# Side-chain changes in a minibinder against a phosphoglycerate mutase

The target was the 2,3-bisphosphoglycerate-dependent phosphoglycerate mutase from Chlamydiota, or possibly one domain of it.

Target sequence: MNLYLMQHGQANLKEIDMEESLSEKGQEIIKNSAIGLTKIPISFDVIICSPKKRSKQTAQIIADVFNFPKEKIIETEKVKPLAPAEETLDFISQYERVFIAGHLPSIKAIISFLLYSRSTINIDIQNGGCTKLDIEKDENILKWHLTPNILKRMI

Starting sequence of the 80-residue minibinder: QFKLENVTIKKFPLDNDEVLVVVIFEVDGDEFALAVIFDKNGKILQQVSNTGKTKSGRKFKLTAKYKDGKVKLKLEEIKN

The two are predicted to dock like this:
Amino acid sequence: MNLYLMQHGQANLKEIDMEESLSEKGQEIIKNSAIGLTKIPISFDVIICSPKKRSKQTAQIIADVFNFPKEKIIETEKVKPLAPAEETLDFISQYERVFIAGHLPSIKAIISFLLYSRSTINIDIQNGGCTKLDIEKDENILKWHLTPNILKRMI
Amino acid sequence: QFKLENVTIKKFPLDNDEVLVVVIFEVDGDEFALAVIFDKNGKILQQVSNTGKTKSGRKFKLTAKYKDGKVKLKLEEIKN
């Protein structure tokens, strides 16, 4: 299974928007990250997001940039900010190529669980950054991590 | 036997004669990517994804150097 993990875009503070929707800057960063990702070999069968508005908006921007069918965007609590890594991985096991518009700390928890690390791999997960892993029966593989700054510069 | 295969190098000119180099490559049939920003003198300003582990459990480091518009790659196995 191919797994892509993206930290959602920058969100508005609750004082500005109770739903913590993506800020204008957050939307721009995700769009640029998505365009950058189109410059490398990447493919997925499903986009998964949480019920949080910032996650749903991130997933929608990815789908728009990739011309991805909206009906293949799946919303689930299994990728919420504090989702246990095992529950997330159990849910996505039904798919072959998965893109998650997710959150911290759950993204780091998933990576640590897959790589059998007692500590989080020293990866700076930023809003709009993307990490690719391959999940195999015998060995899980960290394939790459790309920051939003790197992805933007690939445009 | 420890080979760097199916290499694609993409260069993206930046301001101040800086360059972003993205390398898509294979080790033991597994695809990886390395991204590096170099200054005009070939100094690394930023680097991500330069180490990895193959499905067989072999750990590697890929080093990219930039000089005179050319990228040179060095693949090293990391042993525990």

The site on the target combined a strand running from Ile141 to Leu146, a helix bearing Asn149, Ile150, Arg153 and Met154, and a neighbouring patch of Lys39, Ile40 and Pro41. Every structure and every reported effect came from computational prediction, not measurement.

Each design was compared with its parent, the best design up to that point. All mutations were in the binder.

## 1. Positions 12, 31 and 35

Computationally, the binder carrying leucine in place of Phe12, glutamine in place of Glu31 and threonine in place of Ala35 bound far less favorably than the parent. In the parent, Phe12 lay against target Met154, Ala35 against target Ile150, and the Glu31 backbone hydrogen-bonded to target Lys143. The variant could not be placed reliably, and no single mutation could be blamed. The starting design remained the parent.

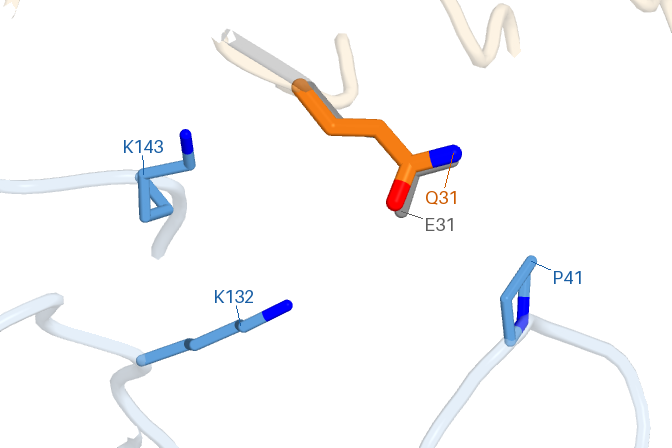
Glutamine (orange) in place of Glu31 (gray), laid onto the parent's pose, with target Pro41, Lys132 and Lys143 in blue. In every panel, a dashed line is a polar contact in that particular model; the text goes by what most predictions agree on, which may be fewer bonds.

## 2. Position 46

The binder with glutamate in place of Gln46 was expected to bind more avidly than the parent. This residue, on the fourth strand, kept its hydrogen bond to target Asn149 and now also rested against target Ile150. A carboxylate may accept that bond better than an amide does. This design became the parent.

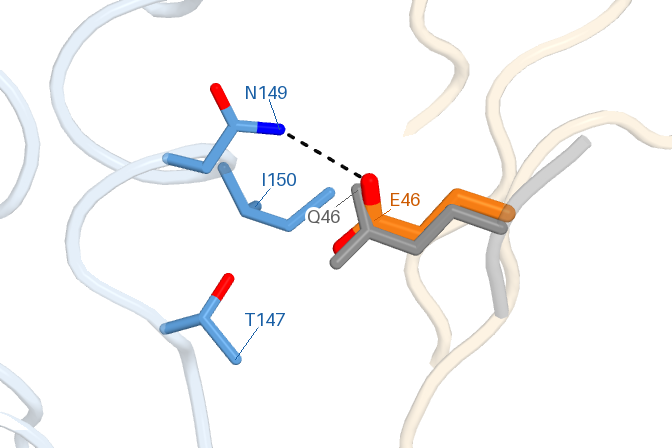
Glutamate in place of Gln46, with target Thr147, Asn149 and Ile150.

## 3. Position 22

Proline in place of Val22 was evaluated, and predicted binding was far weaker than the parent's. Valine had reached target Met154 from the second strand, whereas the variant had no dependable binding arrangement. Proline lacks an amide hydrogen and constrains the backbone, so it probably distorted the strand. Valine stayed.

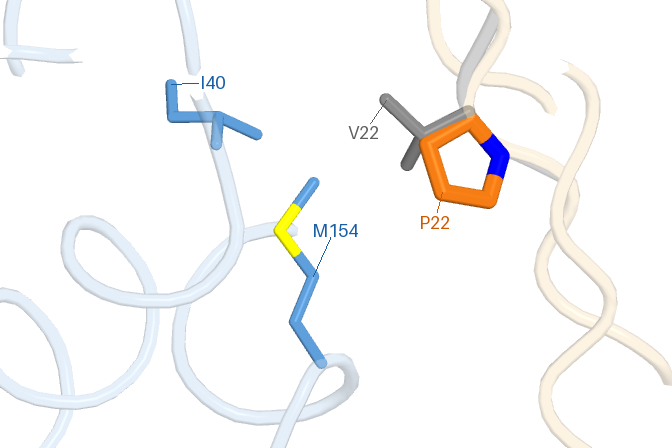
Proline in place of Val22, with target Ile40 and Met154.

## 4. Position 22

Computationally, the binder carrying phenylalanine in place of Val22 bound more favorably than the parent. The ring retained the contact with target Met154 and extended to target Ile40 and Leu146, although binder Ile24 lost its hold on Ile40. Fuller coverage of this hydrophobic patch plausibly outweighed the loss. The mutation was carried forward.

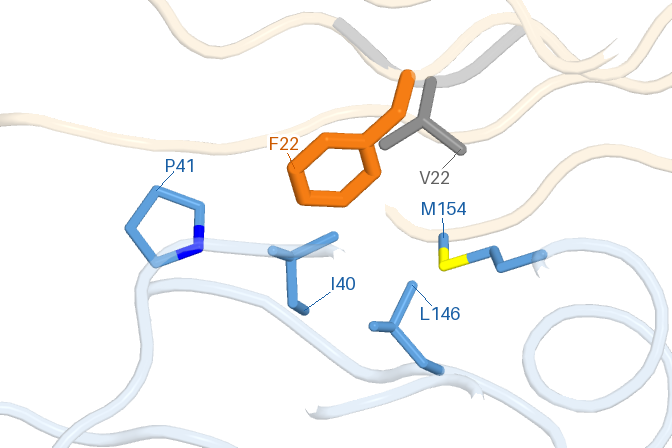
Phenylalanine in place of Val22, with target Ile40, Pro41, Leu146 and Met154.

## 5. Position 48

The binder with serine in place of Val48 was expected to bind more avidly than the parent. The loop valine had leaned on target Leu146, while serine only grazed target His145, Leu146 and Ile150. Binder Phe32, Ile37 and Ser49 also lost packing against target Lys143, Ile150 and Trp144, respectively. The contacts did not explain the gain, but this design became the parent.

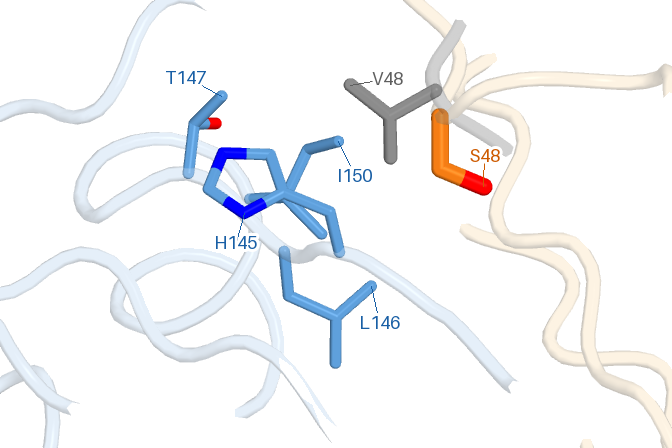
Serine in place of Val48, with target His145, Leu146, Thr147 and Ile150.

## 6. Position 33

Leucine in place of Ala33 was evaluated, and the binder was predicted to bind far more weakly than the parent. Alanine, on the third strand, had sat against target Trp144 and shared a backbone-to-backbone hydrogen bond with target Lys143. No trustworthy complex emerged with leucine, perhaps because backbones this close left little room for a larger side chain. Alanine was retained.

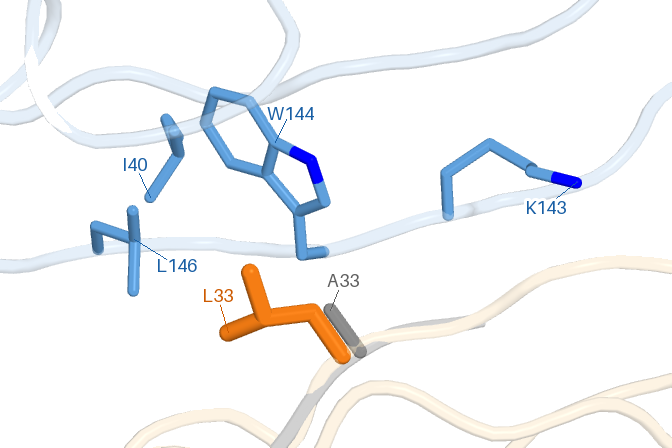
Leucine in place of Ala33, with target Ile40, Lys143, Trp144 and Leu146.

## 7. Positions 22, 43 and 49

Computationally, the binder carrying valine in place of Phe22, glutamate in place of Lys43 and leucine in place of Ser49 bound more favorably than the parent. Leu49 met target Leu142 from a loop where serine had held no stable contact. Position 43 had no lasting partner before or after.

Val22 kept only the contact with target Met154, but binder Ile24 regained target Ile40, among other shifts. The new leucine pairing was a plausible source of the gain, although no design isolated it. All three mutations were carried forward.

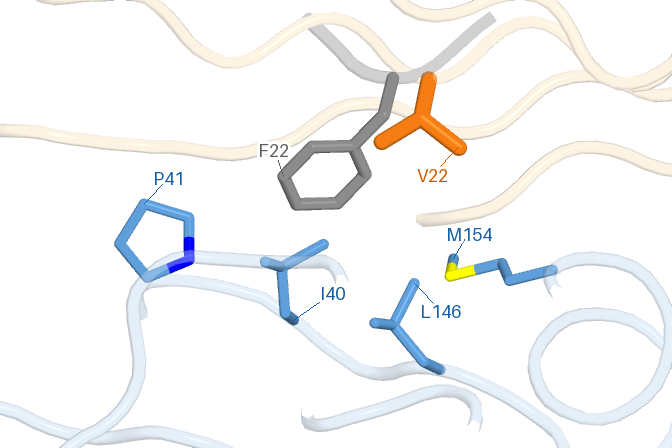
Valine in place of Phe22, with target Ile40, Pro41, Leu146 and Met154.

## 8. Positions 19, 46 and 49

The binder with isoleucine in place of Val19, glutamine in place of Glu46 and valine in place of Leu49 was expected to bind less avidly than the parent. Glu46 had by then also been hydrogen-bonded to target Thr147, a bond that glutamine lacked. The shorter Val49 merely brushed target Leu142 and His145, and position 19 stayed out of regular contact. Either loss could have mattered, and the parent was kept.

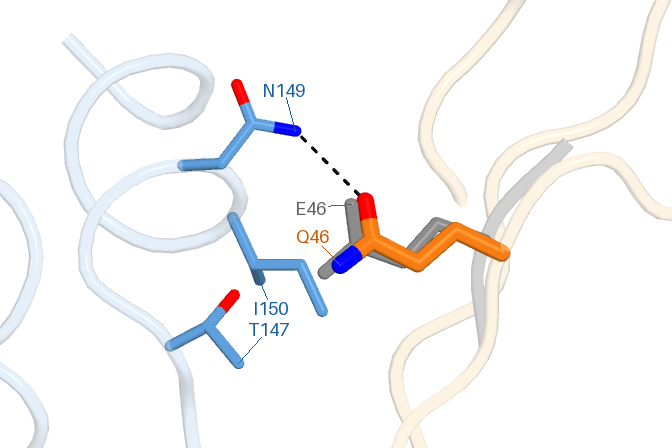
Glutamine in place of Glu46, with target Thr147, Asn149 and Ile150.

## 9. Positions 12, 14 and 31

Tyrosine in place of Phe12, glutamine in place of Leu14 and glutamine in place of Glu31 were evaluated together, and predicted binding was about as strong as the parent's. Tyr12 still covered target Met154, and Gln14 added a hydrogen bond to the backbone of target Arg153. Gln31 preserved the contact with target Pro41 and the backbone bond to target Lys143, which presumably needed no side-chain charge. The parent was unchanged.

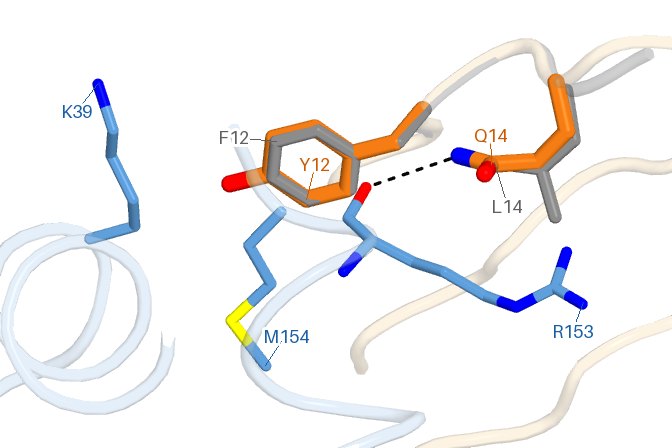
Tyrosine in place of Phe12 and glutamine in place of Leu14, with target Lys39, Arg153 and Met154.

## 10. Position 15

Computationally, the binder carrying glutamate in place of Asp15 bound comparably to the parent. Neither residue engaged the target consistently from the first strand, so a longer side chain of the same charge probably changed little. Aspartate stayed.

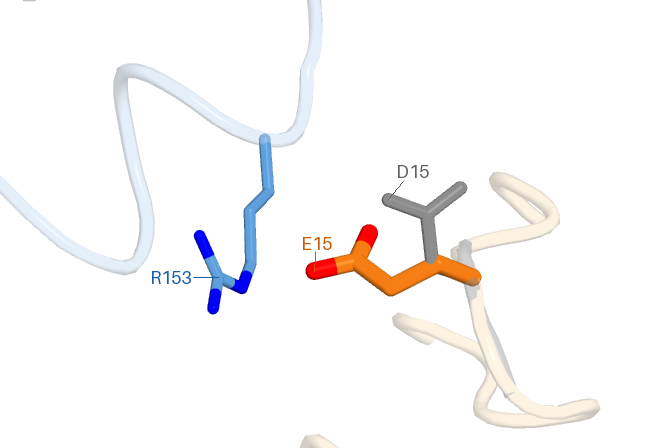
Glutamate in place of Asp15, with target Arg153.

## 11. Positions 46, 48 and 49

The binder with glutamine in place of Glu46, valine in place of Ser48 and serine in place of Leu49 was expected to bind far less avidly than the parent. Gln46 held target Asn149 but lost Thr147 and Ile150, and Val48 only skimmed the surface. Ser49 exchanged target Leu142 for Trp144 and a hydrogen bond to the His145 backbone, apparently without compensating for the losses. These starting residues were not reinstated.

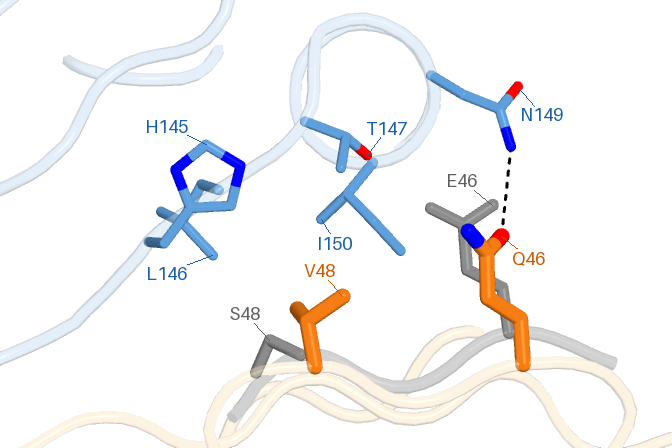
Glutamine in place of Glu46 and valine in place of Ser48, with target His145, Leu146, Thr147, Asn149 and Ile150.

## 12. Position 12

Isoleucine in place of Phe12 was evaluated, and modelled binding was weaker than the parent's. This first-strand residue still touched target Met154, but binder Ile24 and Glu31 lost their packing against target Ile40 and Pro41, respectively. A branched side chain may have seated the binder differently from a flat ring. Phenylalanine was retained.

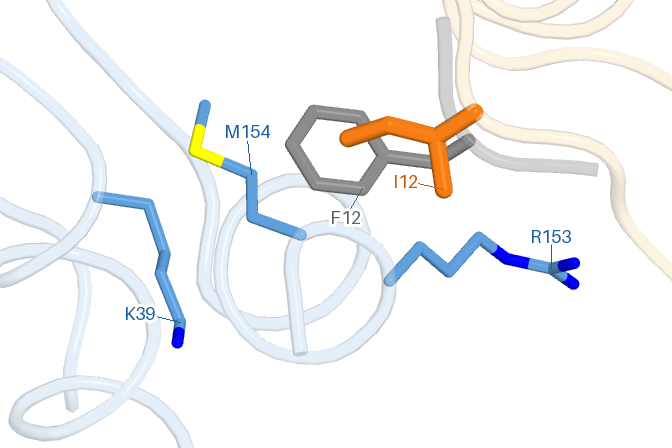
Isoleucine in place of Phe12, with target Lys39, Arg153 and Met154.

## 13. Position 46

Computationally, the binder carrying tyrosine in place of Glu46 bound less favorably than the parent. Tyrosine lay against target Ile150 but lost the hydrogen bonds to target Thr147 and Asn149, and other contacts along the helix shifted. Aromatic bulk seemed a poor substitute for those bonds. Glutamate stayed.

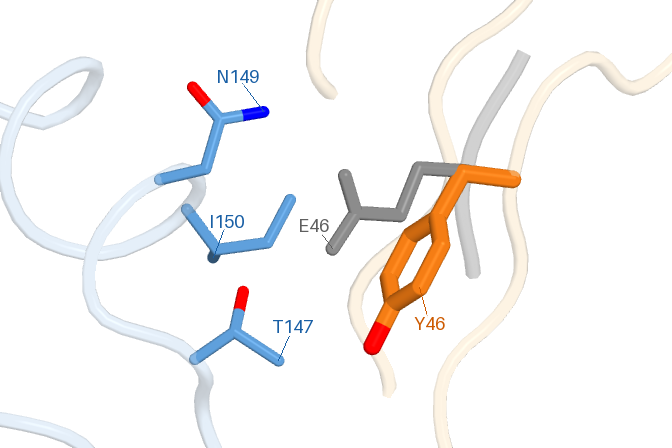
Tyrosine in place of Glu46, with target Thr147, Asn149 and Ile150.

## 14. Position 14

The binder with aspartate in place of Leu14 was expected to bind about as avidly as the parent. Leucine had rested on target Arg153 from the first strand, while aspartate found no lasting partner. Binder Glu18 gained a salt bridge to that arginine, which may have offset the loss. The mutation was not kept.

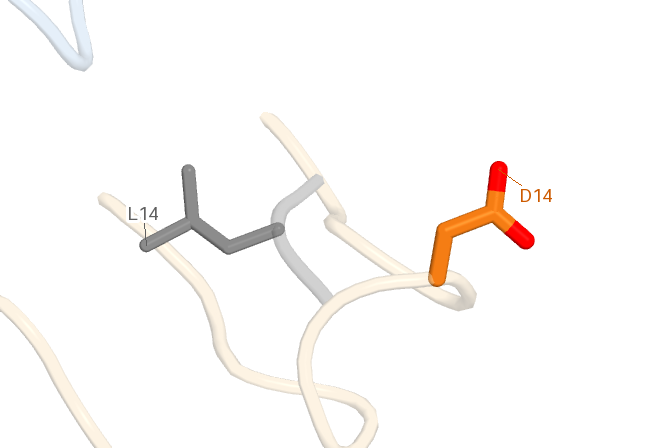
Aspartate in place of Leu14, with the parent laid onto the new pose and no target residue near enough to draw.

## 15. Positions 31, 35 and 48

Aspartate in place of Glu31, isoleucine in place of Ala35 and alanine in place of Ser48 were evaluated together, and predicted binding was far weaker than the parent's. Glu31 had contacted target Pro41 and Lys143, Ala35 had faced target Ile150, and Ser48 had made only glancing contact. The variant yielded no reliable complex. As in design 1, a β-branched residue at position 35 may have crowded the target helix, but neither design tested this alone. The parent stood.

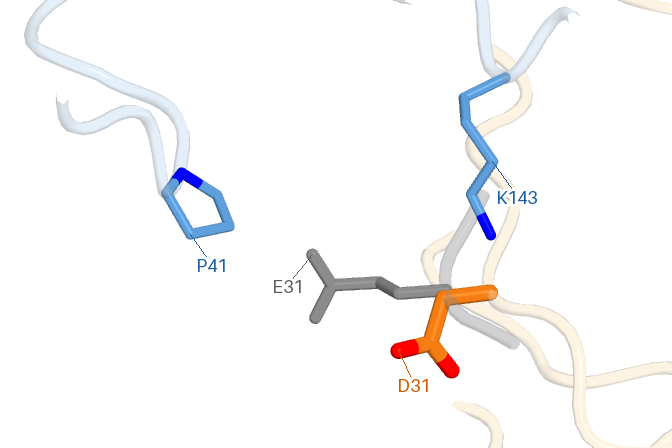
Aspartate in place of Glu31, with target Pro41 and Lys143.

## 16. Position 20

Computationally, the binder carrying glutamate in place of Leu20 bound comparably to the parent. On the second strand, leucine had touched target Arg153 and Met154, whereas glutamate touched target Ile150 and Arg153. Its methylene groups may have supplied similar packing. Leucine was retained.

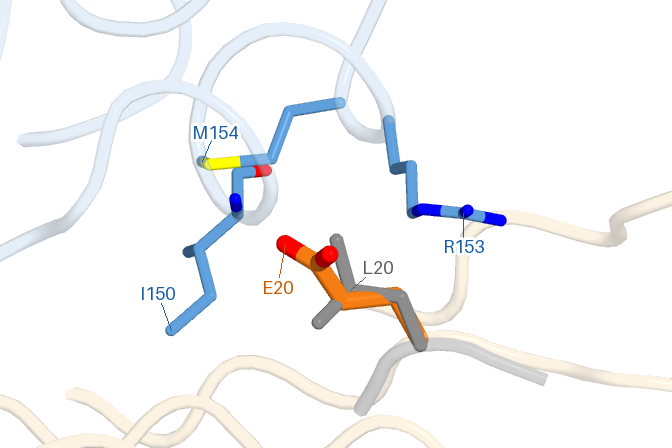
Glutamate in place of Leu20, with target Ile150, Arg153 and Met154.

## 17. Positions 32, 37 and 46

The binder with tryptophan in place of Phe32, serine in place of Ile37 and serine in place of Glu46 was expected to bind far less avidly than the parent. Trp32 kept the contacts with target Ile141 and Lys143, but Ser37 scarcely reached target Arg153, where isoleucine had rested. Ser46 lost target Thr147, Asn149 and Ile150. The two shortened side chains were likely contributors, though their effects were not separated. The parent was kept.

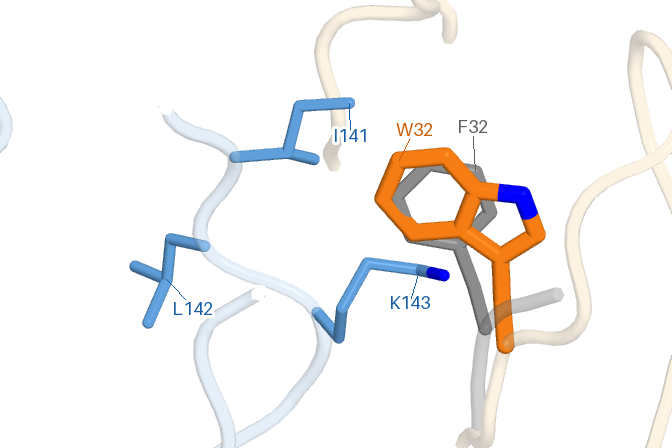
Tryptophan in place of Phe32, with target Ile141, Leu142 and Lys143.

## The overall best design

Design 7 ranked best, far above the start in predicted binding, and its interface was modelled with confidence. It differed from the start in carrying Glu43, Glu46, Ser48 and Leu49.

Its sequence: QFKLENVTIKKFPLDNDEVLVVVIFEVDGDEFALAVIFDKNGEILEQSLNTGKTKSGRKFKLTAKYKDGKVKLKLEEIKN

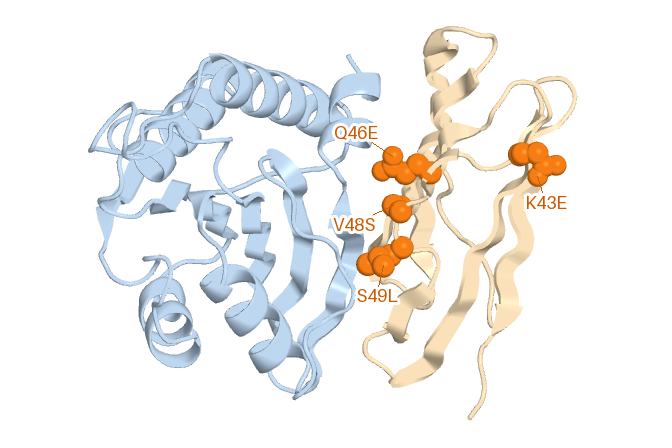
The whole final complex, with the target pale blue, the binder pale orange and the side chains that differ from the start as orange spheres.

## What this target wanted from a binder

The predictions favored glutamate at binder position 46, bonded to target Thr147 and Asn149, over glutamine or tyrosine. They favored alanine at 33 against target Trp144, an aromatic ring at 12 against target Met154, and valine or phenylalanine at 22. Serine was preferred to valine at 48 for unclear reasons. Support for alanine at 35 and for leucine at 49, beside target Leu142, came only from combined mutations. Binder positions 14, 15 and 20 tolerated acidic residues.

The predictions argued against proline at 22, added bulk at 33 and probably at 35, isoleucine at 12, and side chains that gave up the hydrogen bonds at 46.